The starting design is a nanobody modelled against a cupin domain-containing protein from Micrococcaceae, possibly a single domain of that protein.

Target: MTTQQLTAPFPGAVALTRLGVYDWEAADGVCGGSPHMHTASTEAYLVLSGRGRVETIRSSGFDSYDLAPDDLLWFSPGTIHRLVNEDNLEILAIMQNGGLPEAGDAVMTFCPDILASPERYARAASLAAAPPPGSPEDAARTRRDAAMAGYQVLKDAALAGQSDLVEQFQRDAVRLVQARLPEWQALWEETIAPEAARTGSWLKELAEGRFPHFAEAAVARSRANGPKQIFGMCGRLQKWDTGELA

Starting nanobody: QVQLQESGGGLVQAGGSLTLSCAVSGLRFSLADFGWFRQAPGKEREFVAAILSFGDVTYYTDSVKGRFTISRDNAKNTVFLQMNSLKPEDTAVYYCAALRSGGWGAITEAEFYKYWGQGTQVTVSS

In silico complex, binder last:
């Protein structure tokens, strides 16, 4: 039994991130983030302010969805997606399986030779400082542009009605992460899966007129992380400490 | 609780070698990225080396390339910094740091590391 803390766990093992989408132009003249795909996690966007869109590529083709304040959009694993910033787009990203995307369940659309090698992928995905006078921001922009280079090939193929390259990217992404699946499984079993199991246990107790979990009723609160900008795949991030998995 | 405990520091003559160790507990070691930072008196903490969980990719600041080697032993939950050809300017308190992620953060910047050890002193005499 993993030692637990403490206060009320955050609902549904969900992770929240406030995201200011990048306003850096890519080679296609469009501002936005690094295109990528999750293999096991659903993601949702709640638009807080500004304007933009999300481009998606699936085996069924390319789609684009406009984003305006109060829009709520979500997509399941296997959806390649790119956030586009048209006017100061800010979103609340809501992520299934908090901890798992951070452990690597987010595969950027780099070119195939990078995807074929865990070492090359890790170097391309890292924000290790560019040679002087590089900065974390410069590294994040460089990474975004590298992901866009691969993405453009996938988008062009999808717009031409061809699914082969998208499906190959999906296979390559799975192959890339396979070595980490035992650790992802363990993380999920120890931290995420118990959330649903707890509710099941409570429902059984309640059916018998018992409520021992009420004695452990608790309130938790958190504030978003401090003033330093964090450069994520798609924008500048602000996160809450919600009892994240160690 | 996540804990990082450095050891192996000490006094050594220029040209000598030391191995620093960082024992890690309370954290899924194989999914974490690790870094070594150092801080000389009166200076800001600076990046020395990092090792990513994905691909075992390593990074080094220019002044230590070829002399220092970072490595990890997942079975022992321990990160190492092998320091060879030590120079007086390597004198500093050395800190082990960890970030539980897929290696996608700014691993050379101290503010992106969540967990820190208390440091171990390395002194290189001329």
């Amino acid at each position: 039994m993993t030692t637990q803390q403490l206060t009320a766990p955050f609902p549904g093992a969900v992770a929240l991130t406030r995201l200011g989408v990048y306003d850096w132009e890519a080679a296609d003249g469009v501002c936005g983030g690094s295109p990528h795909m999750h293999t096991a996690s659903t993601e949702a966007y709640l638009v807080l302010s500004g304007r933009g869109r999300v481009e998606t590529i699936r085996s069924s083709g390319f789609d684009s969805y406009d984003l305006a304040p109060d829009d709520l959009l979500w997509f399941s694993p296997g959806t390649i997606h790119r956030l586009v910033n048209e006017d100061n787009l800010e979103i609340l990203a809501i992520m299934q399986n908090g901890g798992l995307p951070e452990a690597g369940d987010a595969v950027m659309t780099f070119c195939p030779d990078i995807l074929a090698s865990p070492e090359r992928y890790a170097r391309a995905a890292s924000l290790a400082a560019a040679p002087p006078p590089g900065s974390p921001e410069d590294a994040a922009r460089t990474r975004r542009d590298a992901a866009m280079a691969g993405y453009q090939v996938l988008k062009d193929a999808a717009l031409a009605g061809q699914s082969d390259l998208v499906e190959q990217f999906q296979r390559d992404a799975v192959r890339l992460v396979q070595a980490r699946l035992p650790e992802w499984q363990a993380l999920w079993e120890e931290t995420i899966a118990p959330e649903a199991a707890r509710t099941g246990s409570w429902l059984k107790e309640l059916a018998e007129g018992r409520f021992p979990h009420f004695a452990e009723a608790a309130v938790a609160r958190s504030r978003a992380n401090g003033p330093k900008q964090i450069f994520g795949m798609c924008g500048r991030l602000q996160k809450w400490d919600t009892g994240e998995l160690a | 609780q996540v804990q990082l405990q450095e050891s192996g520091g000490g006094l050594v003559q220029a040209g000598g070698s030391l191995t620093l160790s960082c024992a890690v507990s309370g954290l899924r070691f194989s999914l974490a990225d690790f870094g070594w930072f150092r801080q000389a008196p009166g200076k800001e903490r600076e990046f020395v080396a990092a090792i990513l969980s994905f691909g075992d990719v390593t990074y080094y600041t220019d002044s230590v390339k070829g002399r220092f080697t970072i490595s990890r032993d997942n079975a022992k939950n321990t990160v190492f910094l092998q320091m060879n050809s030590l120079k007086p300017e390597d004198t500093a308190v050395y800190y082990c740091a960890a970030l539980r992620s897929g290696g996608w953060g700014a691993i050379t910047e101290a503010e992106f590391y969540k967990y820190w050890g208390q440091g171990t002193q390395v002194t290189v005499s001329s």

All structures and binding effects here are computed, and only experiments could confirm them. Numbering runs sequentially along each chain rather than by an antibody scheme.

In CDR1, binder R28 forms a salt bridge with target E190, and binder S30 hydrogen-bonds to target E183. In CDR2, binder F54 rests against target P118, L176 and R180, all in helices. CDR3 reaches target E102 and follows the target loop from L127 to A129. Each mutant is compared with the parent, the best design so far.

## Mutant 1

Q: Which is predicted to bind more tightly, G26H+T108V or the parent?

A: Neither; they look equivalent, so the parent stays. Binder position 26 in CDR1 only grazes target A246 either way. In CDR3, valine keeps T108's contact with target A128 but lacks the hydroxyl to bond with the target A129 backbone. Binder G105 also loses its backbone bond to target L127. Both losses appear tolerable here.

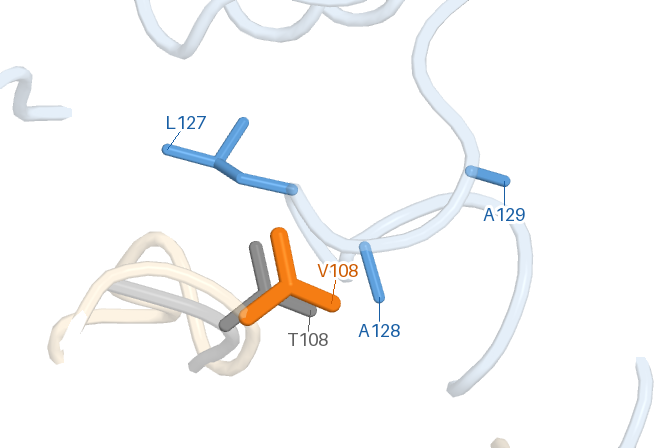
T108V beside target L127, A128 and A129, with the old side chain gray, the new one orange and target residues blue. Only one of the repeated predictions is pictured each time, with dashes for its possible hydrogen bonds; the text follows the consensus of the predictions, so the two can differ.

## Mutant 2

Q: Is L52M+F54V+R100S+A106M predicted to be affinity-enhancing, affinity-reducing or neutral?

A: Affinity-reducing, so the parent is kept. In CDR2, M52 trades target A122 for S126, and the smaller V54 touches target A122 and R180 but gives up P118 and L176. In CDR3, S100 loses arginine's hold on target L245 and A246, while M106 extends beyond target P136 to L127, A129 and A139. Losing the aromatic ring may be costly, though no change is tested alone.

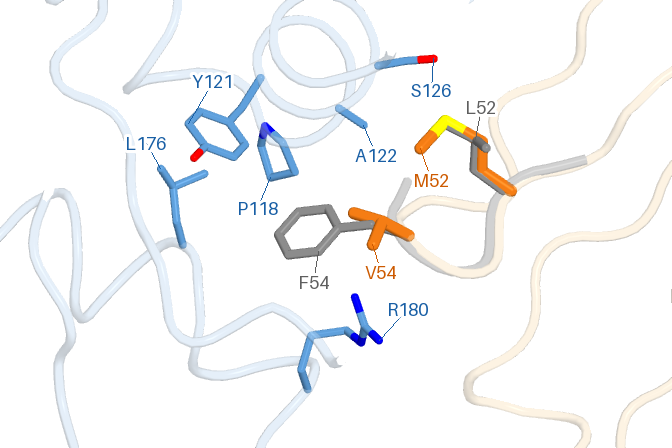
F54V and L52M among target P118, Y121, A122, S126, L176 and R180.

## Mutant 3

Q: True or false: S30H+L52W is predicted to bind less tightly than the parent.

A: True, by a wide margin, and it is dropped. In the parent, binder S30 bonds to target E183 and binder L52 lies against target A122. The mutant cannot be placed reliably, so its contacts are unknown. Both replacements are bulkier, making crowding a possible cause.

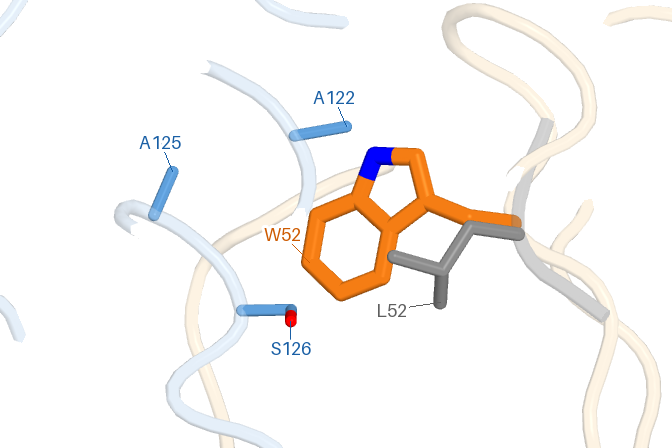
L52W near target A122, A125 and S126.

## Mutant 4

Q: Does R28W+V57Q+Y59Q+G102Y improve or worsen predicted binding?

A: It worsens it greatly, and the parent stands. The changes span all three CDRs. They remove the charge that pairs with target E190, put polar glutamines where binder V57 and Y59 meet target A122 and A128, and add a ring where binder G102 bonds to the target E102 backbone. No dependable pose emerges to show which matters most.

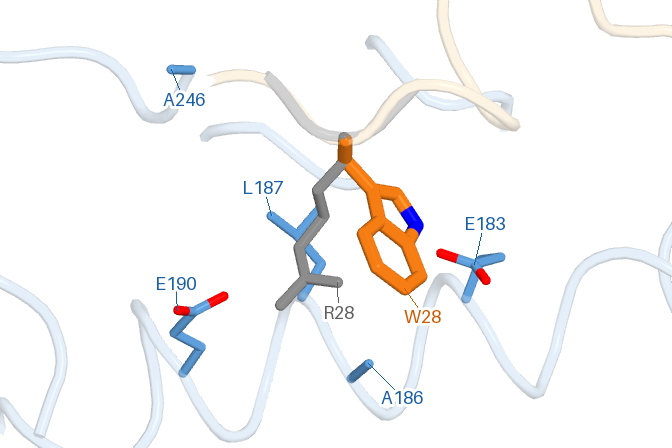
R28W, with the mutant laid onto the parent's pose, near target E183, A186, L187, E190 and A246.

## Mutant 5

Q: After G102K+Y115R, how well is the nanobody expected to bind?

A: Probably less well than before, so neither CDR3 change is kept. Binder K102 loses glycine's backbone bond to target E102 and brings a positive charge close to target R180, which suggests repulsion. Binder R115 gives up tyrosine's faint touch on target A246. New contacts elsewhere with target P227 and I230 apparently do not compensate.

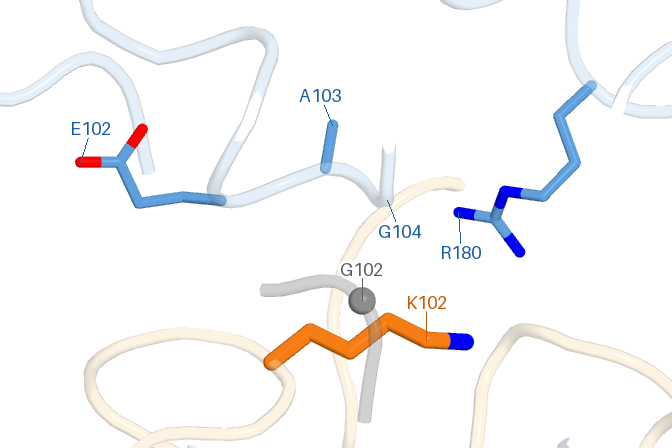
G102K with target E102, A103, G104 and R180.

## Mutant 6

Q: Is R28S+G105T expected to increase affinity?

A: No; little difference is expected, and the parent stays. Binder S28 loses arginine's contacts with target A186, L187 and E190. Binder T105 merely brushes target L127, where glycine makes a backbone bond. Binder L31 exchanges target A103 for W184. The E190 salt bridge therefore seems dispensable in this setting.

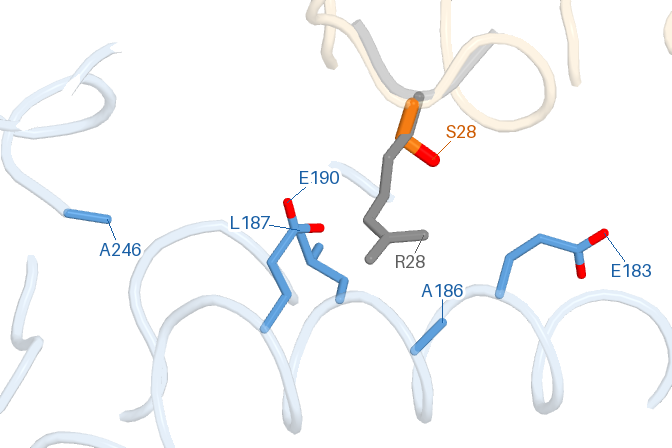
R28S near target E183, A186, L187, E190 and A246.

## Mutant 7

Q: Between T108N+Y115I and the parent, which is predicted to bind more tightly?

A: The mutant, which becomes the new parent. Binder N108 only skims target L127 and A128, losing threonine's bond to target A129, and binder I115 loses the faint contact with target A246. These local contacts do not explain the gain. It may come from a shift in pose, in which binder G103 bonds through its backbone to target R143 and binder W104 meets target L237.

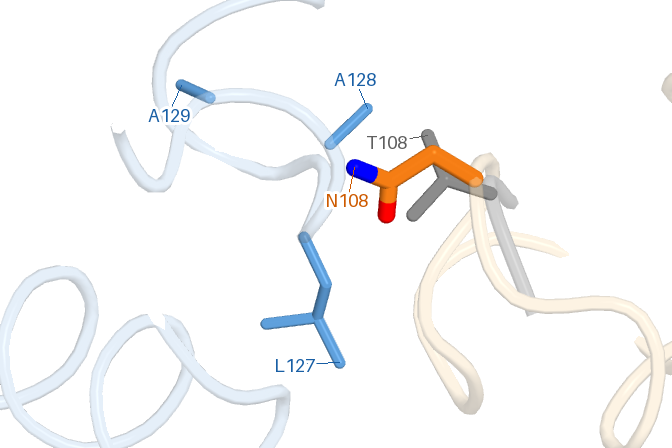
T108N beside target L127, A128 and A129.

## Mutant 8

Q: Would you classify the predicted effect of R28Y+V57E as affinity-enhancing, affinity-reducing or neutral?

A: Strongly affinity-reducing; the parent is retained. Binder Y28 leaves target L187 and E190 for P182, E183 and A186. Binder E57 forms a salt bridge with target R123 but loses valine's contact with target E119. The pose moves, and binder S30 and L31 lose target E183 and A103, respectively. A new salt bridge need not help when the surrounding fit is disturbed.

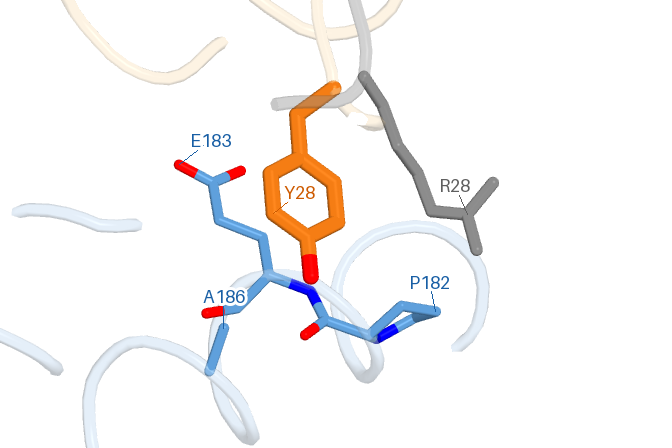
R28Y near target P182, E183 and A186, with the parent laid onto the new pose.

## Mutant 9

Q: True or false: G103F+I115Y is expected to bind less tightly than the parent.

A: False; predicted binding is roughly equal, and the parent stays. Binder F103 loses glycine's backbone bond to target R143, and its ring finds no lasting partner. Binder Y115 only just reaches target A246. In this CDR3, the added rings seem to contribute little.

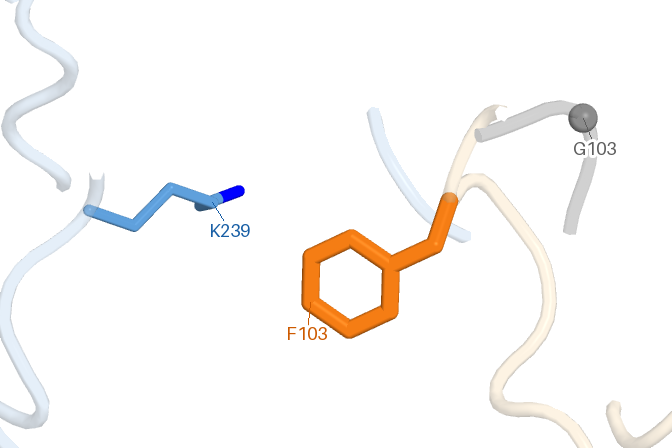
G103F and target K239, with the parent laid onto the new pose.

## Mutant 10

Q: Is R100K+W104N+A106V predicted to improve or worsen binding?

A: To improve it, and all three CDR3 changes carry forward. Binder position 100 has no stable target contact before or after. Binder N104 gives up tryptophan's contact with target E102 and backbone bond to F231, keeps L237 and adds G232. Binder V106 retains target P136 and gains L127 and A128. A compact hydrophobic side chain plausibly suits that nonpolar patch, though its share of the gain is unknown.

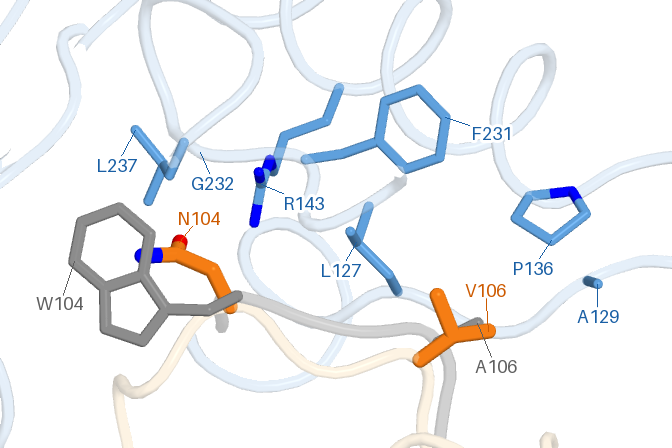
W104N and A106V among target L127, A129, P136, R143, F231, G232 and L237.

## Mutant 11

Q: With G105D+N108L, how well should the nanobody bind?

A: Probably far less well, so the mutant is dropped. In the current parent, binder N108 bonds to the target A129 backbone, which leucine's side chain cannot do. Binder D105 puts a charge beside hydrophobic target L127 and I230, where glycine just grazes L127. Binder V106 loses target A128, and binder I107 loses its backbone bond to target L127. Since T108V loses the A129 bond at little cost, the wider loosening may matter more.

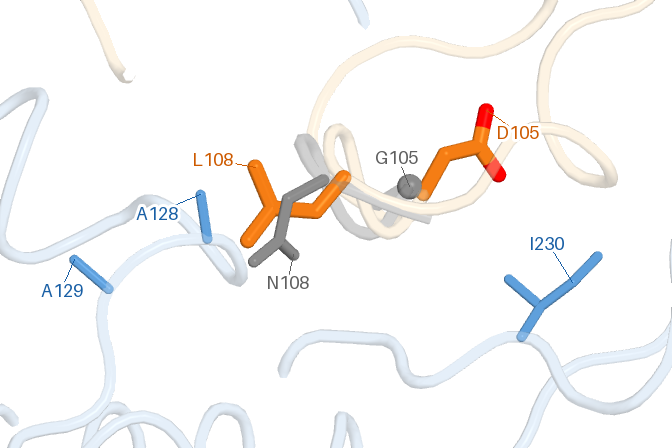
N108L and G105D near target A128, A129 and I230.

## Mutant 12

Q: Is S101K+G105L expected to raise affinity?

A: No; a large decrease is expected, and the parent stands. Binder S101 lightly touches target E102 and A103, whereas K101 brushes target L245 and A246. Binder L105 contacts target I230 in place of L127, and binder N104 gains a bond to target R143. These contacts do not explain the drop. Position 105 may have limited room, accepting threonine earlier but perhaps not leucine.

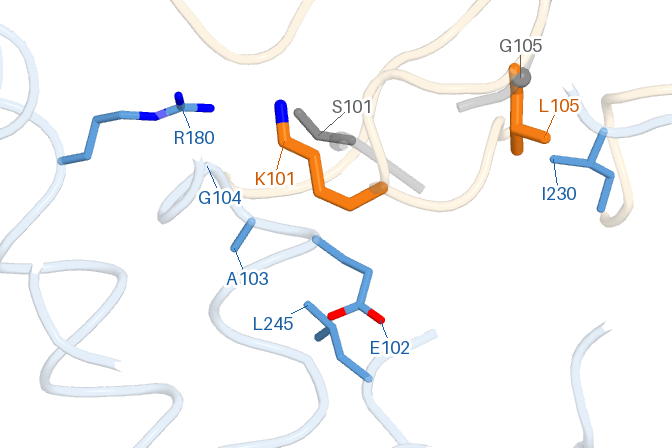
S101K and G105L with target E102, A103, G104, R180, I230 and L245.

## Mutant 13

Q: Which has the tighter predicted binding, G102I+G103F+K114D+I115Y or the parent?

A: The mutant, which takes over as parent. Binder I102 keeps the backbone bond to target E102 and adds contact with target A103 and G104. Binder F103, replacing a glycine with no stable contact, lies against target Y121, A122, A125 and S126 and bonds through its backbone to R143. Binder positions 114 and 115 stay clear of the target, while binder S53 gains a bond to target R180.

The new hydrophobic contacts are a likely source of the gain. G103F+I115Y is neutral in mutant 9, so the ring's usefulness seems to depend on its neighbours.

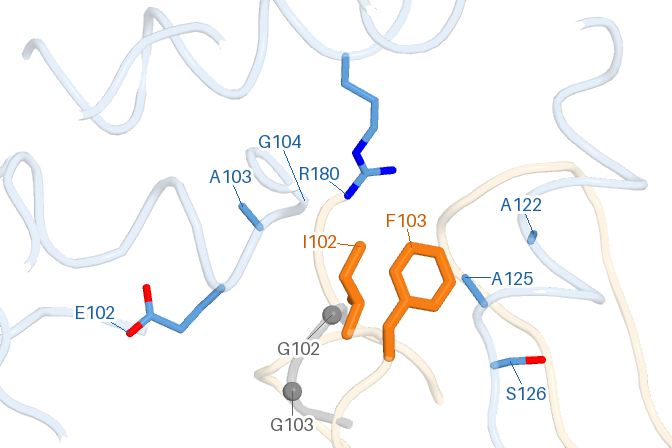
G103F and G102I near target E102, A103, G104, A122, A125, S126 and R180, with the parent laid onto the new pose.

## Mutant 14

Q: Is G26P+S30N+F54Y expected to be affinity-enhancing, affinity-reducing or neutral?

A: Neutral, so the parent stays. Binder P26 adds only a glancing contact with target A246, and binder N30 preserves serine's bond to target E183. Binder Y54 keeps target P118, A122 and R180, loses Y121, and swaps nonpolar contact with L176 for a bond to its backbone. The exchanges appear to balance.

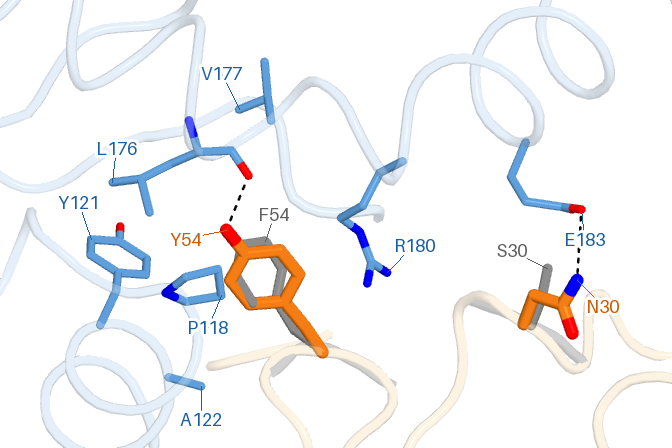
F54Y and S30N among target P118, Y121, A122, L176, V177, R180 and E183.

## Mutant 15

Q: True or false: G55A+S101E is predicted to bind less tightly than the parent.

A: False; tighter binding is predicted, and both changes are kept. In CDR2, alanine's methyl group firms up glycine's light contact with target P118 and E119. Binder E101 still touches target E102, as serine does, and adds a salt bridge to target K239, despite the like charge of E102. Binder T58 also gains a backbone bond to target R123. Either change could contribute.

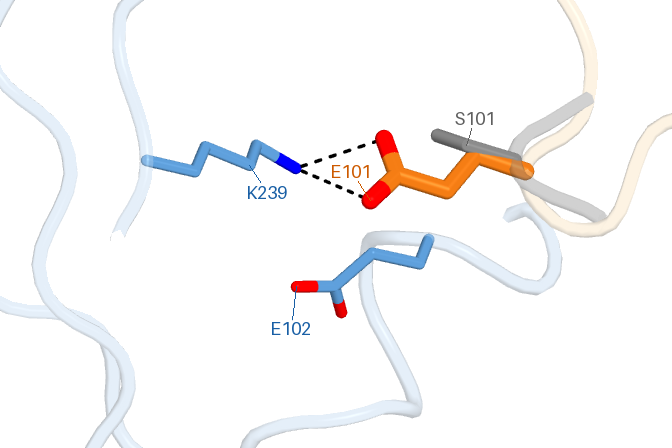
S101E with target E102 and K239.

## What the target wants

Mutant 15 is the best design overall, with much stronger predicted binding than the start and a confidently modelled interface. It carries G55A+R100K+S101E+G102I+G103F+W104N+A106V+T108N+K114D.

Final nanobody: QVQLQESGGGLVQAGGSLTLSCAVSGLRFSLADFGWFRQAPGKEREFVAAILSFADVTYYTDSVKGRFTISRDNAKNTVFLQMNSLKPEDTAVYYCAALKEIFNGVINEAEFYDYWGQGTQVTVSS

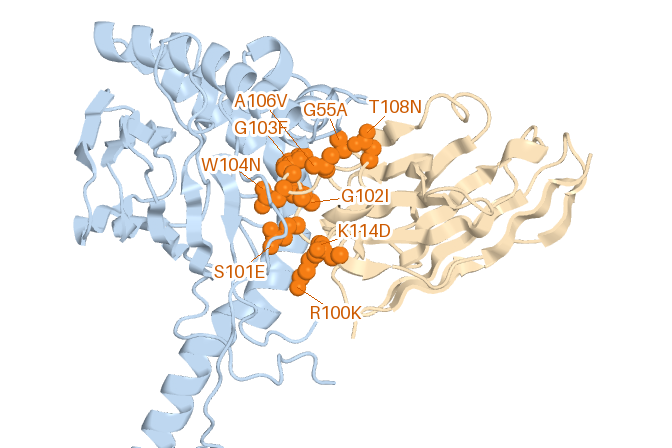
The final complex, with the target pale blue, the binder pale orange and side chains that differ from the start shown as orange spheres.

Against the target helix from P118 to A125, the predictions favor an aromatic at binder position 54, alanine at 55, valine at 57 and phenylalanine at 103, supported by isoleucine at 102. Along target L127 to A129, they favor valine at binder 106, the backbone bond from binder I107 and asparagine at 108. Polar contacts complete the site: glutamate at binder 101 for target K239, serine at 53 for target R180, and serine or asparagine at 30 for target E183. Binder R28 pairs with target E190 but appears optional.

The predictions disfavor lysine at binder 101 or 102, aspartate or leucine at 105, aromatics at 28, larger residues at 52 and polar replacements at 57. Every mutant combines changes, so these preferences are inferences about individual positions.